User: What surface does this nanobody cover on its target, the antibiotic biosynthesis monooxygenase from Brevundimonas sp.?

Target: MYGLITRLTANPGQREALTELLVGGLAYRPGCLSYIVALDPQTHDGLWVTEVWMDEAAHKASLAMPETKSFTTRGWPMIATMHDTVVTQPVGGLGLD

Starting nanobody: QVQLQESGGGLVQPGGSLRLSCAASGRIFSYANYSWFRQAPGKEREFVATAIWLWDNTFYADSVQGRFTVSRDNAKNTVYLQMNSLKPEDTAVYYCAIAIASRNERYYRYWGQGTQVTVSS

The predicted pose of the binder on its target:
């Protein structure tokens, strides 16, 4: 499995719209095993995205999809900062069997 | 520890083209985000372009949209800025930065020393 953890800071007033875009547009791609968007309770505009993919190839293939490009192009103007992405190697978890 | 080295700047006529390179060395991951900023004399450093690893996508300041293209070569840990249809207003020192994809320069951890681009007739 191939894991990604990313912290985002939305533009002021745009965190809800960004969350809806991410959940609605990016969560249901082939080979994606888990896609969780969580608000950061310590900030007004912060959020986390945790992804688990079958493998790195499945993630790369998803980026070539026109739907993925459409949603990321719409999402970027709502994002003040896309912080570092942490690459992980998930070994299991409830809901991933 | 990351070090960035820009190259490819120079003097060019209006309407001309230049290609800037930014070679990264040290502890670099293939999933790094690269950005270009520029600073003209007497002005604040401003965002130019970014290459987002997570989304495999590129984004540009309005003033350069359609004229500039950022690309990356992960095998060489190098990012490029292809600058076409150059205008005198593009005259600046161009800086490469790595780590955080933001329009705000404060969030970048590592910076190159800059390369001068001069556009004059």

Model: It covers a helical stretch from Lys69 to Trp76, the following segment from Ile79 to Val87, and nearby Leu4 and Thr6. CDR2 supplies most of the hydrophobic contact, while CDR3 hydrogen-bonds to the target's backbone. All structures and outcomes here are computed, not measured. Numbering is sequential along each chain, with no antibody scheme.

User: The first trial is N57R/A99G. The binder's Asn57, in CDR2, hydrogen-bonds to target Thr72, and its Ala99, in CDR3, grazes target Asp84. What happens?

Model: The pair comes out far ahead in the prediction and becomes the reference, the design that later swaps build on. Arg57 lies against target Lys69 and hydrogen-bonds to its backbone, as well as to Thr72 and Thr73. Gly99 makes no lasting contact, and binder Tyr31, Ile52 and Trp53 lose some packing. Arginine's reach may explain the gain, though neither swap is isolated.

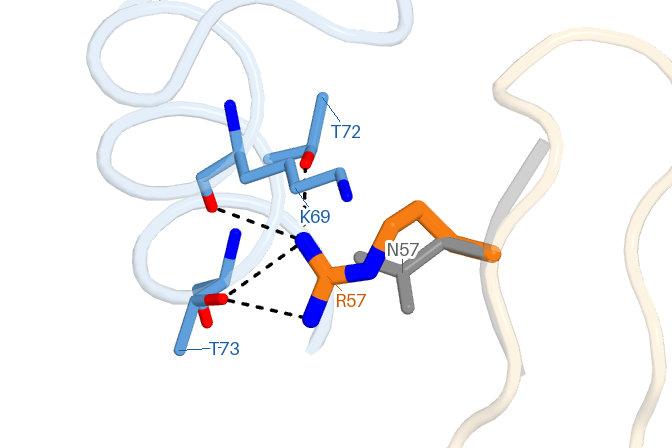
N57R beside target Lys69, Thr72 and Thr73, with the old side chain gray, the new one orange and target residues blue. Dashes in these pictures mark polar contacts in a single prediction; the description keeps to bonds found in a majority of the models.

User: What about W55M? This CDR2 tryptophan nestles among target Thr72, Trp76, Ile79 and Met82.

Model: It is far inferior by the score, and no reliable binding arrangement emerges. Methionine is hydrophobic too, but probably cannot replace the broad, rigid ring.

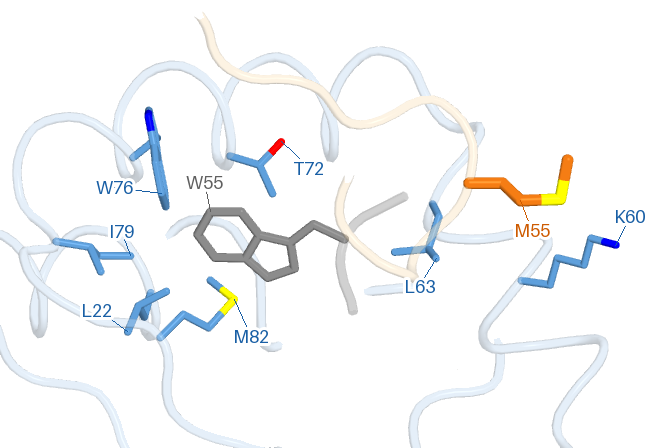
W55M laid onto the reference pose, near target Thr72, Trp76, Ile79 and Met82.

User: And L54D, where the leucine touches target Thr6 and Met82?

Model: It underperforms heavily in silico, leaving the binder's placement uncertain. Burying a charge beside the target's methionine is likely costly.

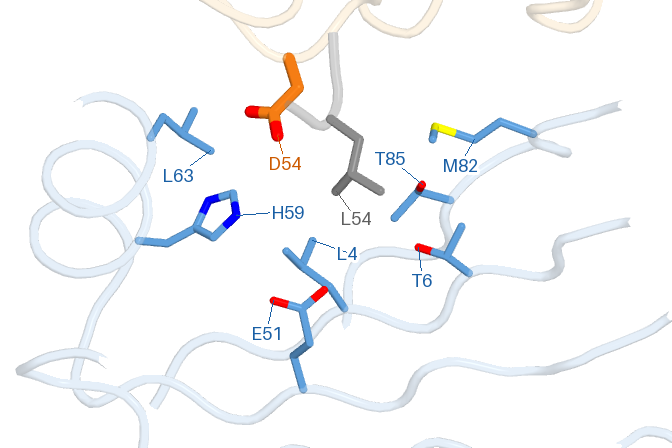
L54D with target Leu4, Thr6 and Met82.

User: W55L/R103M changes that same tryptophan along with CDR3's Arg103, which rests on target Trp76 and hydrogen-bonds to the backbone of Trp76 and Ile79. How does it fare?

Model: It comes out far behind in the prediction, without a dependable pose. Leucine may underfill the tryptophan's space, and methionine lacks arginine's hydrogen-bond donors. Either could matter.

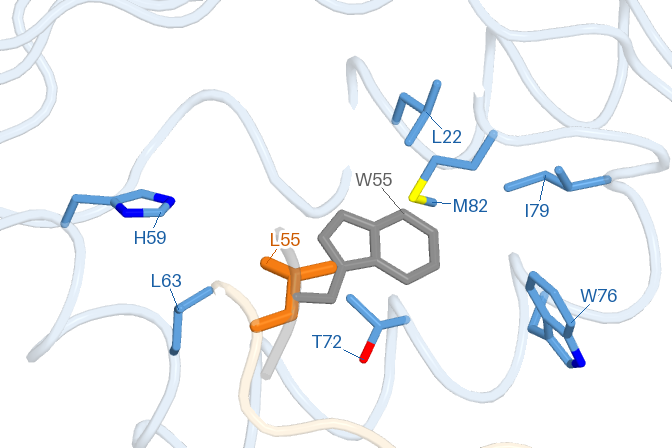
W55L laid onto the reference pose, near target Thr72, Trp76 and Met82.

User: What does L54G do, removing the side chain that meets target Thr6 and Met82?

Model: By the score it is much inferior, and its contacts cannot be assigned. Since glycine adds no charge, the loss of leucine's nonpolar bulk plausibly underlies both results at this position.

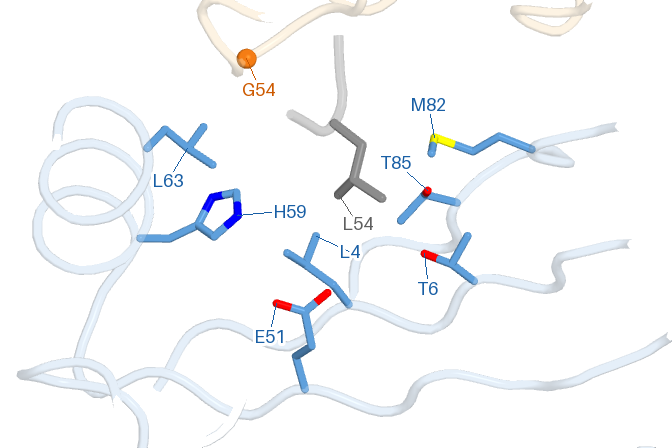
L54G laid onto the reference pose, near target Leu4, Thr6 and Met82.

User: How about R103V/Y107W? In CDR3, Arg103 bonds to the target's backbone and Tyr107 leans on target Thr81.

Model: The pair strongly underperforms in silico, with no settled pose. Valine cannot make arginine's side-chain hydrogen bonds, though the larger ring at 107 might also interfere.

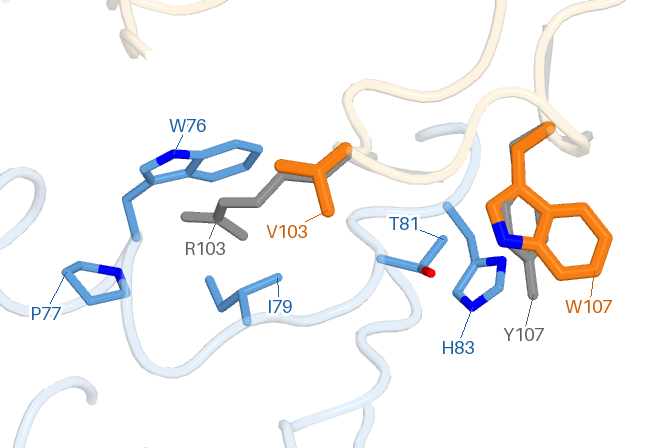
R103V/Y107W laid onto the reference pose, near target Trp76, Ile79 and Thr81.

User: And R57K/A101F? Binder Arg57 engages target Lys69, Thr72 and Thr73, while binder Ala101 pairs backbone to backbone with target Met82.

Model: This lands far behind in the prediction, and the complex is poorly defined. Phenylalanine may crowd the backbone pairing, and lysine may not reproduce arginine's spread of hydrogen bonds.

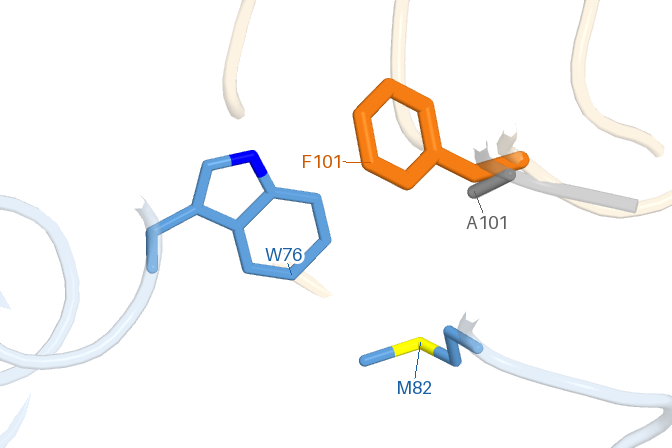
A101F with target Trp76 and Met82.

User: F59S/Y107R replaces two binder rings, Phe59 against target Thr72, Thr73 and Trp76, and Tyr107 against target Thr81. What is the result?

Model: It is far inferior by the score and yields no trustworthy pose. Lost aromatic packing is a likely cause, at either position or both.

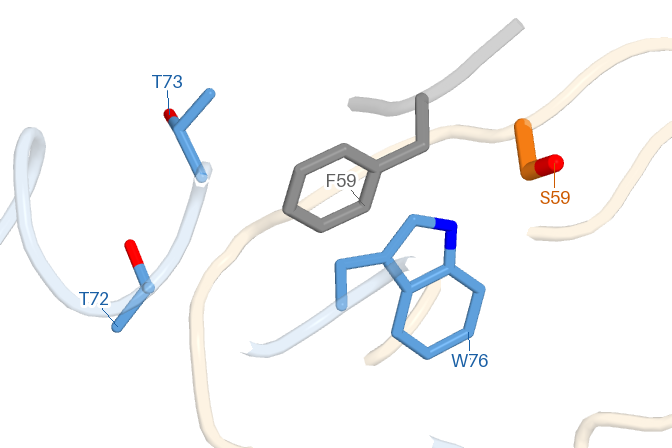
F59S with target Thr72, Thr73 and Trp76.

User: What about A101D alone, at the alanine paired with target Met82?

Model: It underperforms by a wide margin in silico, with no clear placement. Such a close backbone approach probably leaves little room for a larger, charged group.

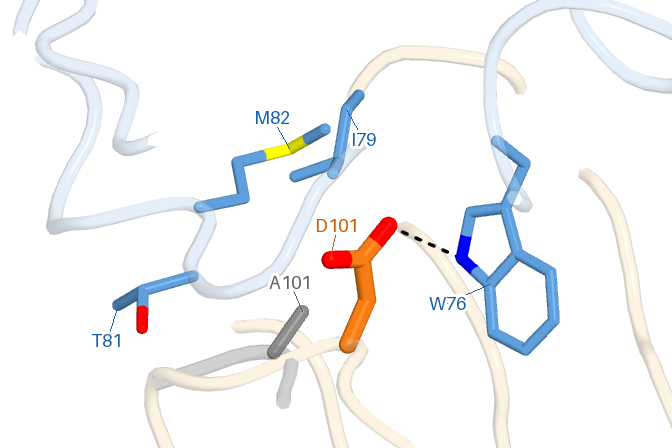
A101D with target Trp76, Thr81 and Met82.

User: I100A shortens a CDR3 isoleucine lying against target His83 and Asp84. How does that go?

Model: It is superior by the score and becomes the reference. Ala100 only brushes target Thr81 through Asp84, but binder Tyr31, Ile52 and Trp53 regain contact with target Val87, Met82 and Leu4, respectively. Binder Phe59 loses touch with target Thr72. Less bulk may let the neighboring loops settle closer.

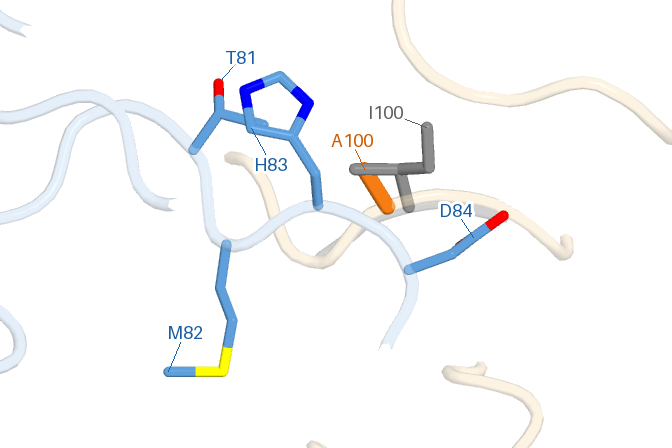
I100A with target Thr81, Met82, His83 and Asp84.

User: And N33R in CDR1, where the asparagine only skims target Met82 and Asp84?

Model: It comes out far behind in the prediction, with no reliable pose. Light contact need not mean spare room, and arginine may simply be too long.

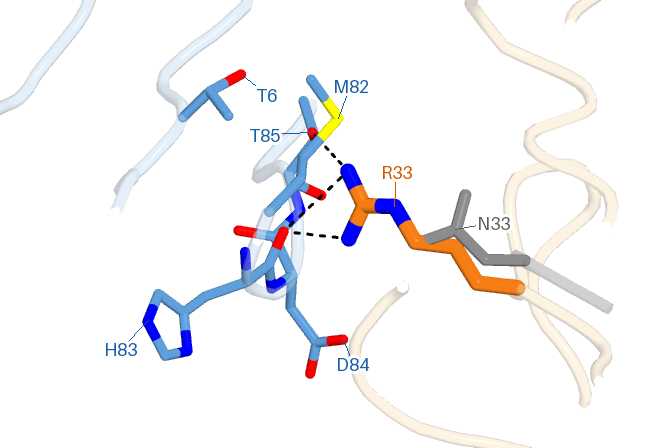
N33R with target Met82, His83 and Asp84.

User: A100G removes the methyl group from the residue brushing target Thr81 through Asp84. What follows?

Model: It is about level by the score, so Ala100 stays. Gly100 makes a backbone hydrogen bond to target Asp84, and binder Asn33 gains bonds to Asp84 and the Met82 backbone. Meanwhile, binder Ser102 loses its bond to target Thr81, and binder Tyr107 leaves target His83. These changes may cancel out.

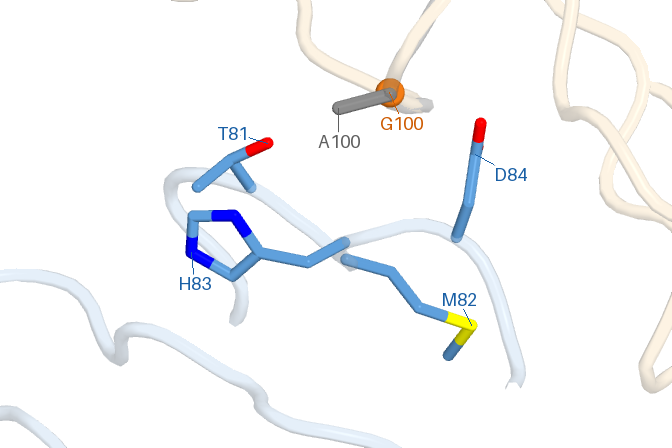
A100G with target Thr81, Met82, His83 and Asp84.

User: What of N33R/R103H, changing the asparagine near target Asp84 and the arginine bonded to target Trp76 and Ile79?

Model: It underperforms severely in silico and cannot be placed with confidence. N33R does that alone, so this says little about histidine at 103.

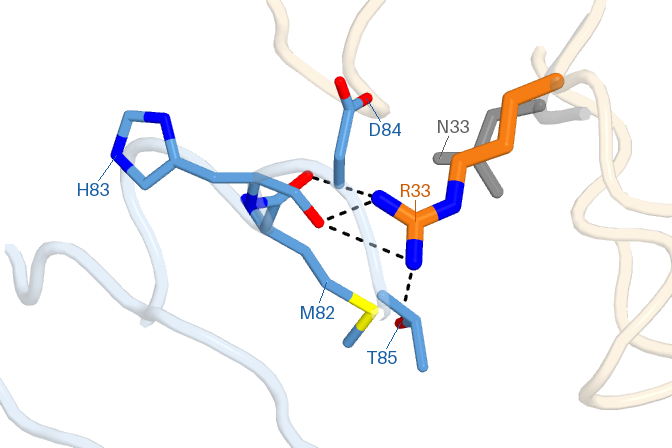
N33R with target Met82, His83, Asp84 and Thr85.

User: How about I52M/W53M in CDR2? Ile52 touches target Trp76 and Met82, and Trp53 covers target Leu4, Thr85 and Val87.

Model: The pair is much inferior by the score. Met52 keeps the isoleucine's partners, but Met53 makes no stable contact, and binder Phe59 loses target Thr73. Binder Tyr31 picks up target Tyr2, Leu4 and Thr85, apparently without compensating. The missing tryptophan ring is the likelier cause, though it is not isolated.

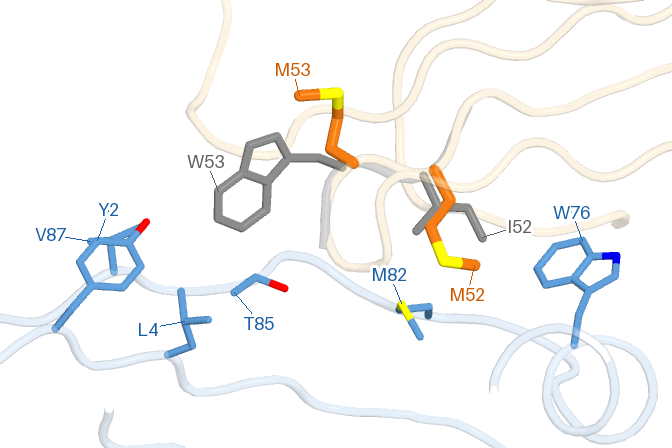
I52M/W53M with target Leu4, Trp76, Met82, Thr85 and Val87.

User: And W55G, at the tryptophan beside target Thr72, Trp76, Ile79 and Met82?

Model: It falls far behind in the prediction, with no credible pose. Together with the methionine and leucine variants, this suggests that the site needs a large ring.

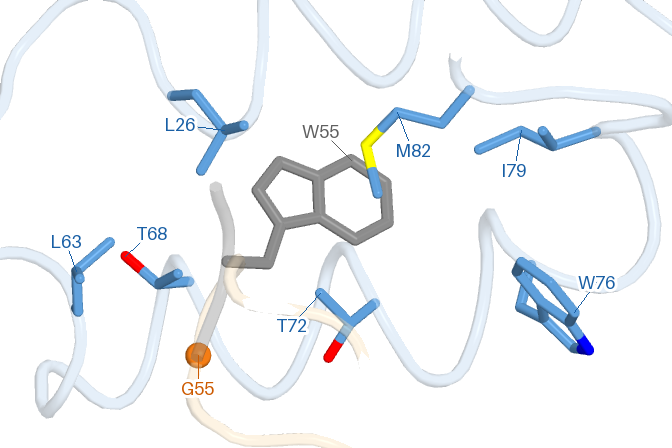
W55G with target Thr72, Trp76, Ile79 and Met82.

User: I28D/A32S changes two CDR1 residues that have no consistent target contact. What happens?

Model: It outperforms the reference in silico, and both swaps carry forward. Ser32 hydrogen-bonds to target Asp84, while Asp28 finds no regular partner. Binder Asn33 gains bonds to target Met82 and Asp84, as binder Ser102 loses its Thr81 bond and Tyr107 its His83 contact. The same exchange accompanies the neutral A100G, so the serine's bond may be the difference, although Asp28 could contribute indirectly.

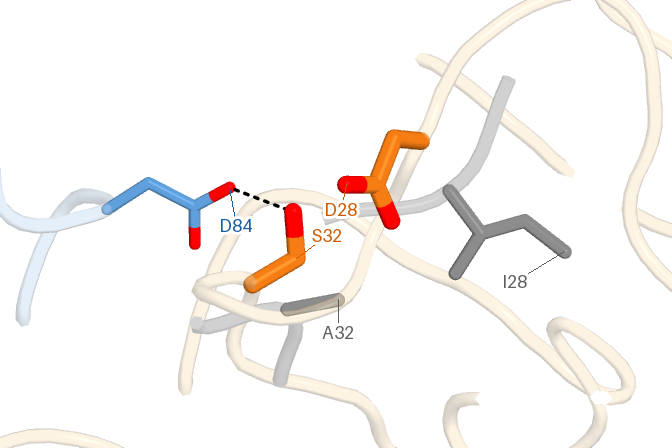
I28D/A32S with target Asp84.

User: What about R57N/F59E? Binder Arg57 bonds to target Lys69, Thr72 and Thr73, and binder Phe59 rests on target Thr73 and Trp76.

Model: By the score it is far inferior. Asn57 merely grazes Thr72, Glu59 keeps only Trp76, and binder Arg103 loses its bonds to the target's backbone. Together the swaps probably loosen the modelled hold on the helix.

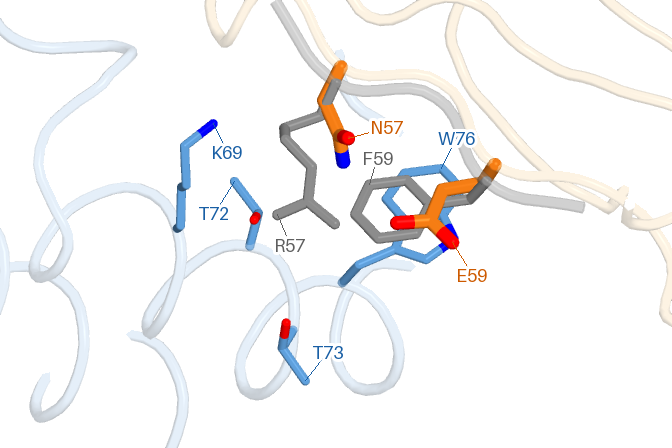
R57N/F59E with target Lys69, Thr72, Thr73 and Trp76.

User: And N33L/R57F? Binder Asn33 now bonds to target Met82 and Asp84, and binder Arg57 to that helix.

Model: It comes out far behind in the prediction. Leu33 lies along target Met82 to Asp84 but keeps only its backbone bond to Asp84, and binder Ser32 loses its bond there. Phe57 touches target Thr72 and Trp76, and other CDR2 contacts shift. Nonpolar contact seems a poor substitute for the lost hydrogen bonds, though the two swaps cannot be separated.

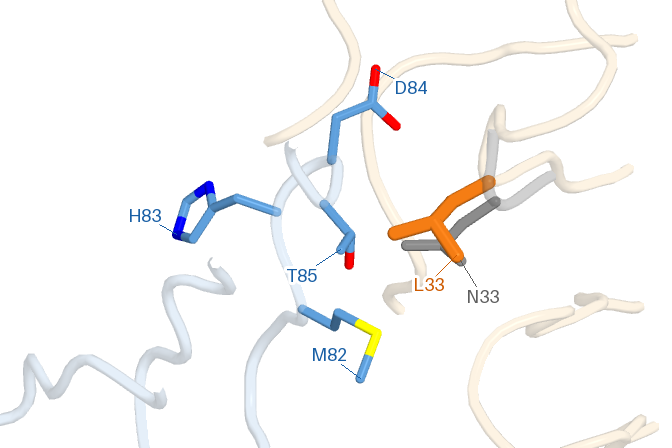
N33L with target Met82, His83 and Asp84.

User: Which design is best overall?

Model: The one carrying I28D/A32S/N57R/A99G/I100A, which is far superior to the start by the score and has a confidently predicted interface.

Final nanobody: QVQLQESGGGLVQPGGSLRLSCAASGRDFSYSNYSWFRQAPGKEREFVATAIWLWDRTFYADSVQGRFTVSRDNAKNTVYLQMNSLKPEDTAVYYCAIGAASRNERYYRYWGQGTQVTVSS

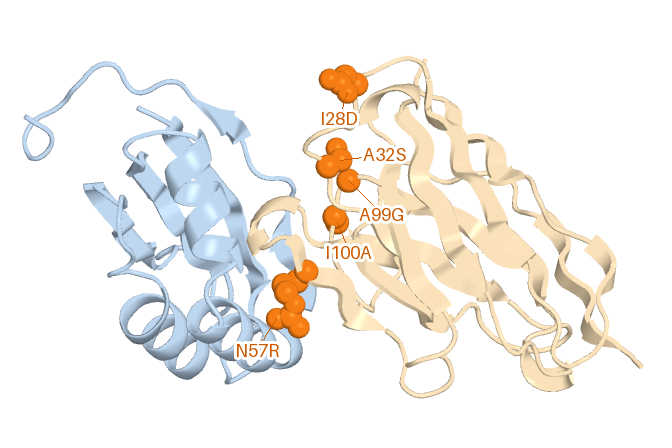
The final complex, with the target pale blue, the binder pale orange and side chains that differ from the start as orange spheres.

User: What does this target want from a binder?

Model: The predictions favor a hydrophobic CDR2, with Leu54 against target Thr6 and Met82, and Trp55 among target Leu26, Thr72, Ile79 and Met82. Paired swaps also suggest keeping aromatic rings at binder positions 53 and 59, and arginines at 57 and 103 to hydrogen-bond along the target's helix and just beyond it.

Beside the target's Thr81 to Asp84, they favor small residues at binder positions 99 to 101, with compact polar ones at 32 and 33 to meet Asp84. They argue against shrinking Leu54 or Trp55, putting a negative charge at 54 or 101, or placing a long arginine at 33.